# Reading a Charged Helical Surface: A Nanobody Against a DUF4142 Domain

The chemical problem here is a helical surface that carries acids and lysines side by side, with a few greasy and aromatic side chains between them. A binder has to match each charge with its opposite, avoid setting like against like, and still find something nonpolar to rest on.

The target is a DUF4142 domain-containing protein from Flavobacterium, and the binder is a nanobody. Everything said here about structure and binding comes from computed models; nothing has been measured.

Target sequence: MLLGAALITMTLGATSCKDNKETDPTEVAEEQNEAKFEDTNEAKEEDAEYFVFAADLNMKEIELAKLAQQKSTNAEVRAFAEILFNDHTKAMEDLKKNAELKNISLPTALSEDGKEVYDKLSKEKTEDFDKKYVDMMVDGHEEAVKKMEKASEEANDEEIKMWAADMLPTLKTHYNEAVRLQDLIKEMK

Starting nanobody: DVQLVESGGGLVQPGGSLRLSCAASGRPLKRYMTGWFRQAPGKEREFVVAIDVFDNTSDAVSLEGRFTISRDNAKNTVYLQINSLRPEDTAVYYCASNRRYIDRPEYREGDFDYWGQGTLVTVSS

Residues are numbered sequentially along each chain.

On the target, the acids are D139, E142, E149 and D183, the lysines K146, K172 and K186. V138, V145, V179 and Y175 offer nonpolar surface, and N176 and Q182 offer polar groups.

The starting binder meets them with three loops. In CDR1, R31 forms salt bridges with D139 and E142, while R27 sits near the like-charged K186. In CDR2, V53 packs against Y175, F54 lies among E142, V145, K172 and Y175, D55 pairs with K146, and N56 hydrogen-bonds to E149. In CDR3, R99 packs on V179, hydrogen-bonds to Q182 and pairs with D183. Y101 packs on K172 and hydrogen-bonds to it, and its backbone hydrogen-bonds to N176.

## Step 1: R31D/R100G

We swap R31 in CDR1 for aspartate and R100 in CDR3 for glycine. Together they are predicted to be beneficial, and both are carried forward. That is surprising, because R31 gives up its salt bridges with the target's D139 and E142, and D31 only grazes Y175. At position 100, a slight contact with N176 becomes slight contacts with Y175, N176 and V179. The contacts don't explain the gain, and we can't say which swap supplies it.

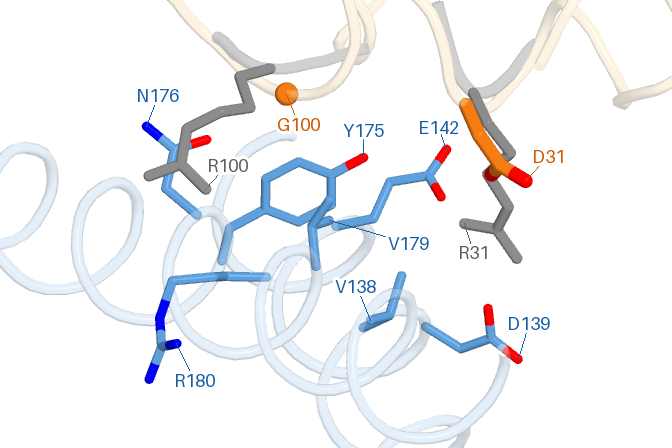
Close-up of R31D/R100G, with old side chains in gray, new ones in orange, and target residues including D139, E142, Y175 and N176 in blue. Throughout, dashed lines are the polar contacts of just the one model drawn; the text goes by what most predictions agree on, which may be fewer bonds.

## Step 2: D31H/N98V/P105K

Position 31 changes again, now to histidine, along with N98V and P105K in CDR3. The trio is predicted to be helpful, and it joins the running best. H31 packs on the target's V138 and hydrogen-bonds to Y175, where D31 made only a glancing contact. Next door, the binder's K30 gains a salt bridge with E142. Positions 98 and 105 have no steady target contact before or after. A plausible reason for the gain is that histidine offers both a ring and polar groups, but the three swaps are not separated.

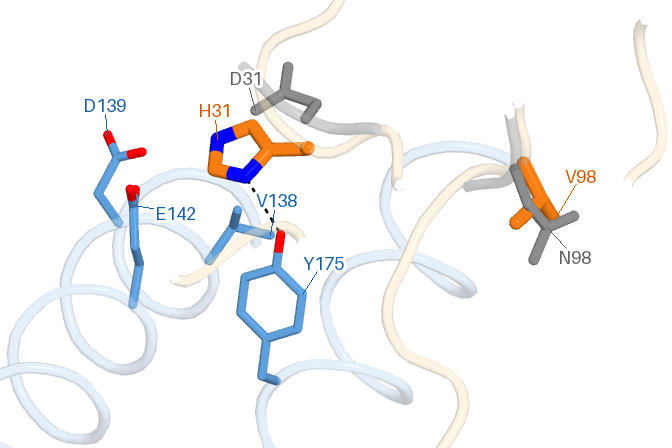
Close-up of D31H and N98V beside target residues V138, D139, E142 and Y175.

## Step 3: F54A/R99L

Here F54 in CDR2 becomes alanine and R99 in CDR3 becomes leucine. The pair is predicted to be strongly deleterious, so the running best stands. F54 had packed among E142, V145, K172 and Y175; A54 reaches only K146. L99 still packs on V179 but loses the hydrogen bond to Q182 and the salt bridge with D183. The binder also shifts on the target, and D55 loses its salt bridge with K146. Probably the loss of a large ring and of a positive charge both matter, though their shares are unknown.

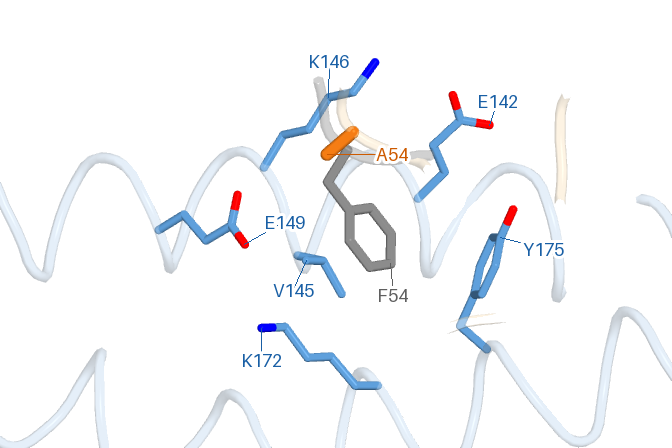
Close-up of F54A beside target residues E142, V145, K146, E149, K172 and Y175.

## Step 4: K30R/R99K

Both swaps exchange one positive side chain for another: K30R in CDR1 and R99K in CDR3. Even so, the pair is predicted to be strongly harmful and is set aside. R30 keeps the salt bridge with the target's E142 and adds one with D139. K99 keeps its pairing with D183 and its packing, but not the hydrogen bond to Q182. Elsewhere, the binder's R27 loses its own salt bridge with D183. One inference is that charge alone is not enough at position 99, since lysine has fewer hydrogen-bonding groups than arginine.

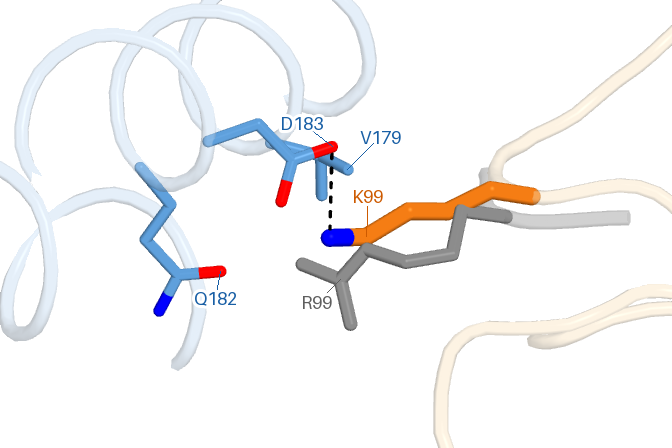
Close-up of R99K beside target residues V179, Q182 and D183.

## Step 5: K30Q/H31Q/F54Q

Three glutamines go in at once, two in CDR1 and one in CDR2. The combination is predicted to be severely deleterious, and the running best is unchanged. Before the swaps, K30 pairs with E142, H31 packs on V138 and hydrogen-bonds to Y175, and F54 fills its place among E142, V145, K172 and Y175. Afterward the model gives no trustworthy placement, so new contacts can't be read. Glutamine has neither lysine's charge nor phenylalanine's ring, which may be why the set fails.

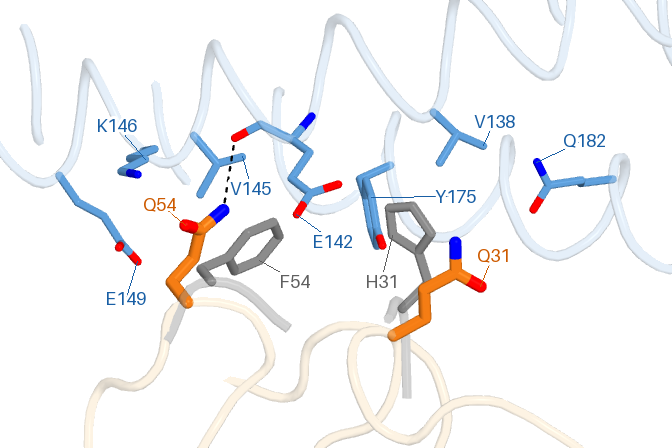
Close-up of H31Q and F54Q, with target residues including V138, E142, V145 and Y175.

## Step 6: V53A/R99S/G100M

This step trims V53 in CDR2 to alanine and changes two CDR3 neighbors, R99 to serine and G100 to methionine. It is predicted to be very harmful, and none of it is kept. In the running best, V53 packs on the target's Y175, R99 engages V179, Q182 and D183, and G100 makes only light contacts. The variant's pose is too uncertain to show what replaces them. Serine is short and uncharged, so it likely can't do R99's work, but the other two swaps may contribute.

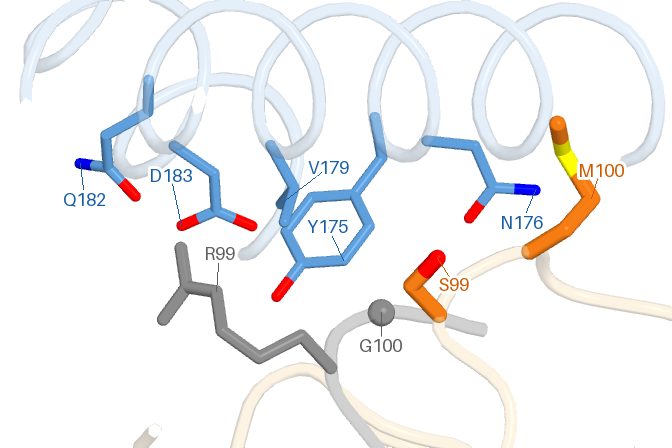
Close-up of R99S and G100M beside target residues Y175, N176, V179, Q182 and D183.

## Step 7: H31Y/V53L

H31 in CDR1 becomes tyrosine and V53 in CDR2 becomes leucine. The outcome is predicted to be strongly deleterious, and the running best holds. Both original side chains meet the target's Y175: H31 through a hydrogen bond, V53 by packing. H31 also packs on V138. With the swaps, the model can't place the binder reliably. Both newcomers are larger than what they replace, so crowding near Y175 is a possible reason, though neither swap is tested by itself.

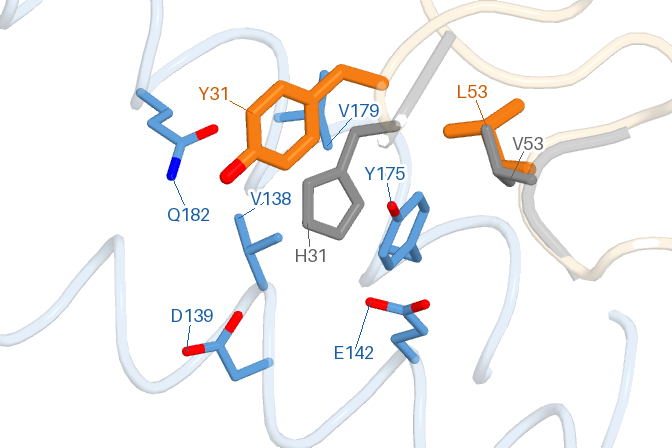
Close-up of H31Y and V53L, with target residues including V138, E142, Y175 and V179.

## Step 8: F54W/R99L/Y101D

Now F54 becomes tryptophan, R99 leucine and Y101 aspartate. Together they are predicted to be profoundly harmful, and the design is dropped. The swaps touch F54's packing site, R99's contacts with V179, Q182 and D183, and Y101's packing and hydrogen bond at K172. No dependable pose emerges, so the new side chains' contacts stay unknown. Leucine can't offer D183 a positive charge, which is a likely part of the problem, but the three effects are tangled.

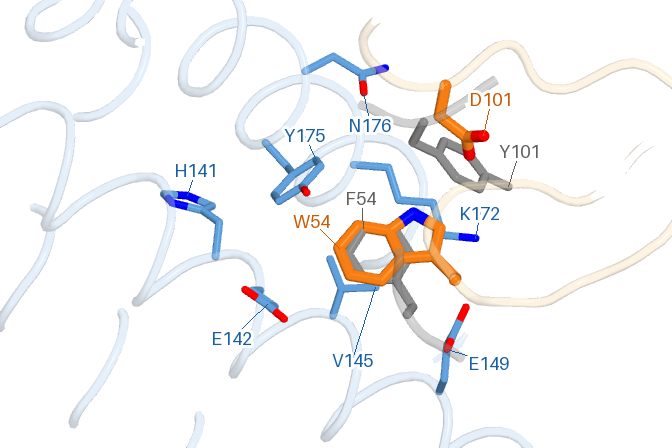
Close-up of F54W and Y101D, with target residues including E142, V145, K172, Y175 and N176.

## Step 9: V53L/F54Y/N56D

All three swaps fall in CDR2: V53 to leucine, F54 to tyrosine, N56 to aspartate. The set is predicted to be strongly deleterious, and the running best carries on. V53 had packed on Y175, F54 on its four target neighbors, and N56 had hydrogen-bonded to E149. The new arrangement can't be modelled with any assurance. D56 would bring a negative charge toward the acidic E149, a plausible source of repulsion, but the step doesn't isolate it.

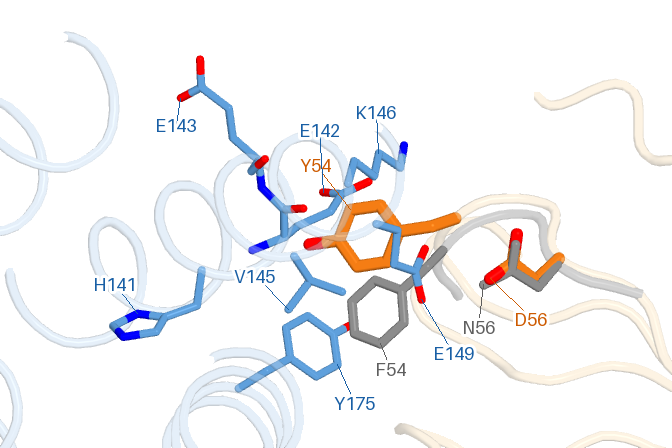
Close-up of F54Y and N56D, laid onto the earlier design's pose, with target residues including E142, V145, K146 and E149.

## Step 10: Y101L

A single swap this time: Y101 in CDR3 becomes leucine. It is predicted to be harmful, clearly but not drastically, so Y101 stays. L101 still packs on the target's K172, and the backbone at this position still hydrogen-bonds to N176. What disappears is the hydrogen bond to K172, while F54 gains packing on K146. Because nothing else changes, the loss belongs to this swap, and the likely reason is that leucine has no polar group to offer K172.

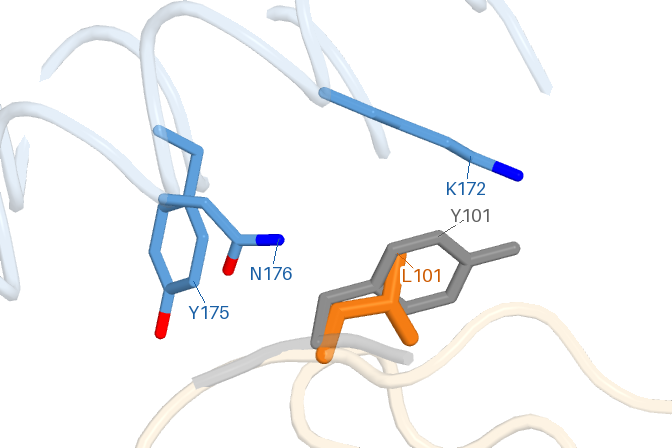
Close-up of Y101L beside target residues K172, Y175 and N176.

## Step 11: H31F/N56G/V98L

H31 becomes phenylalanine, N56 glycine and V98 leucine. The trio is predicted to be strongly harmful and goes no further. F31 makes only faint contact with V138 and Y175, without the histidine's hydrogen bond. G56 has no steady contact, so the hydrogen bond to E149 goes too. Position 98 touches nothing on the target either way, and R27 loses its salt bridge with D183. Losing polar groups at 31 and 56 probably hurts, in proportions we can't assign.

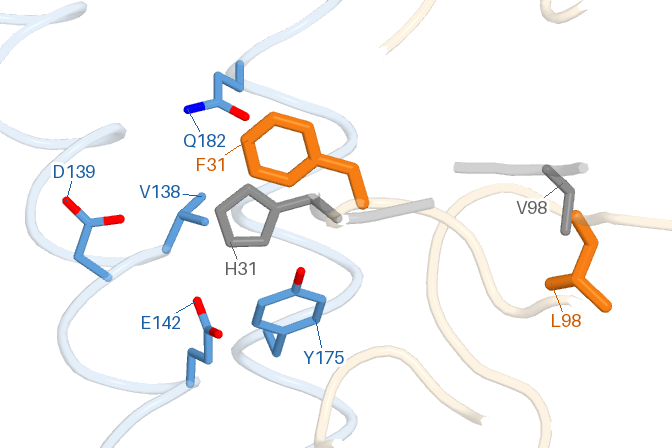
Close-up of H31F and V98L beside target residues V138, D139, E142, Y175 and Q182.

## Step 12: M33L

M33, in CDR1, becomes leucine, alone. The swap is predicted to be beneficial, and L33 enters the running best. Neither side chain has a steady contact with the target, so the interface contacts don't explain the gain. An effect within the nanobody itself is possible, but nothing here demonstrates it.

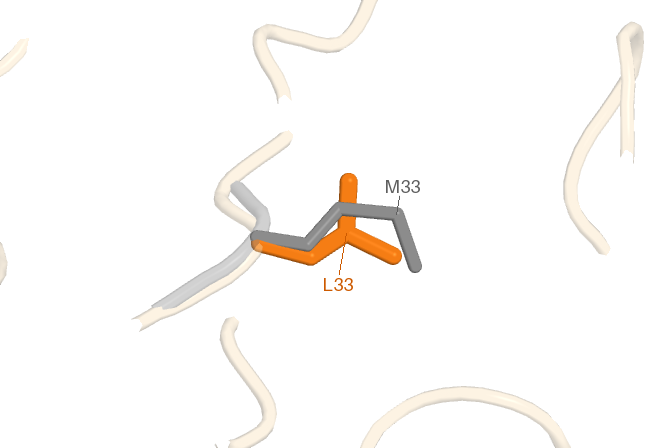
Close-up of M33L, with no target residue close enough to be drawn.

## Step 13: R27N/R99I/Y101L

R27 in CDR1 becomes asparagine, while in CDR3 R99 becomes isoleucine and Y101 leucine. Together they are predicted to be severely deleterious, and the running best remains. R27 pairs with D183 and packs on K186 despite their like charges; R99 also pairs with D183. The variant yields no reliable pose. Both positive partners of D183 are gone, which may well weigh heavily, alongside the loss of Y101.

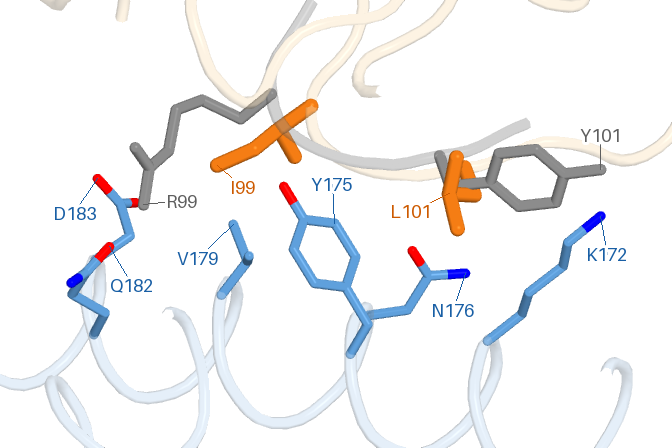
Close-up of R99I and Y101L beside target residues K172, Y175, N176, V179, Q182 and D183.

## Step 14: F54A/Y101H

F54 shrinks to alanine and Y101 becomes histidine. The pair is predicted to be strongly harmful and is not adopted. In the running best, both side chains pack on the target's K172, and F54 also covers E142, V145 and Y175. The model can't settle the altered complex. Alanine is too small to cover what phenylalanine covers, a probable factor, but the histidine's share is unknown.

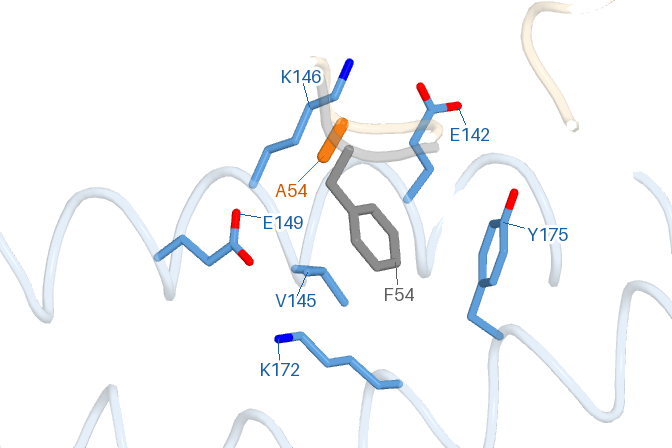
Close-up of F54A, laid onto the earlier design's pose, with target residues E142, V145, K146, E149, K172 and Y175.

## Step 15: R27Y/F54W/R99N

R27 becomes tyrosine, F54 tryptophan and R99 asparagine. The combination is predicted to be strongly deleterious, and the running best is kept. As in step 13, both arginines that pair with D183 disappear, and F54's packing site receives a bulkier ring. No firm pose is available. The missing positive charge opposite D183 is a reasonable suspect, not an isolated cause.

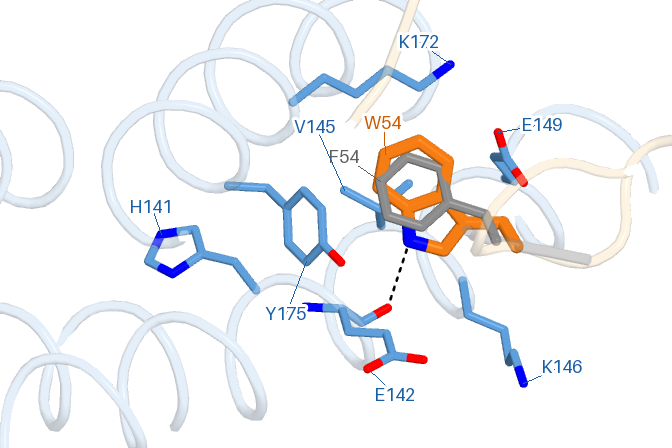
Close-up of F54W, with target residues including E142, V145, K172 and Y175.

## The Final Design

The overall best is the design from step 12. Relative to the start it carries R31H, M33L, N98V, R100G and P105K, and it is predicted to be far better, with a well-defined modelled interface.

Final nanobody: DVQLVESGGGLVQPGGSLRLSCAASGRPLKHYLTGWFRQAPGKEREFVVAIDVFDNTSDAVSLEGRFTISRDNAKNTVYLQINSLRPEDTAVYYCASVRGYIDRKEYREGDFDYWGQGTLVTVSS

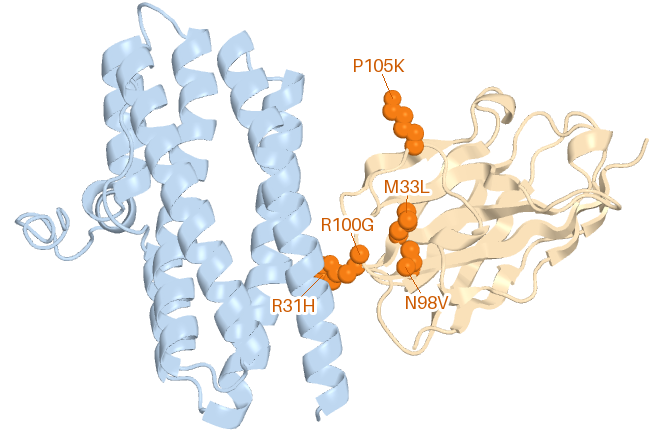
The whole final complex, target in pale blue and binder in pale orange, with the side chains that differ from the start as orange spheres.

## What This Target Wants

The predictions favor an arginine at binder position 99, facing V179, Q182 and D183. Leucine, isoleucine, serine, asparagine and even lysine all appear in strongly harmful combinations, so charge and hydrogen bonding both seem to count. R27, also paired with D183, looks worth keeping, though its replacements were tested only alongside changes at 99.

Position 54 favors phenylalanine, a nonpolar ring among E142, V145, K172 and Y175. Alanine, glutamine, tyrosine and tryptophan all come with large losses, always in company. Its neighbor V53, against Y175, has the same record with alanine and leucine.

Y101 has the clearest evidence: leucine alone is harmful, which favors a side chain that both packs on K172 and hydrogen-bonds to it. N56 appears to suit E149, and neither aspartate nor glycine does well in its place, again in mixed sets. D55, opposite K146, was never swapped.

In CDR1, histidine at 31 is favored over the aspartate, glutamine, tyrosine and phenylalanine tried, and K30 supplies a positive charge for E142. M33L helps without touching the target, a reminder that contacts don't tell the whole story.

What to avoid, then, is stripping positive charge from around D183, shrinking or resizing the ring at 54, and removing the polar groups that reach K172, E149 and Y175.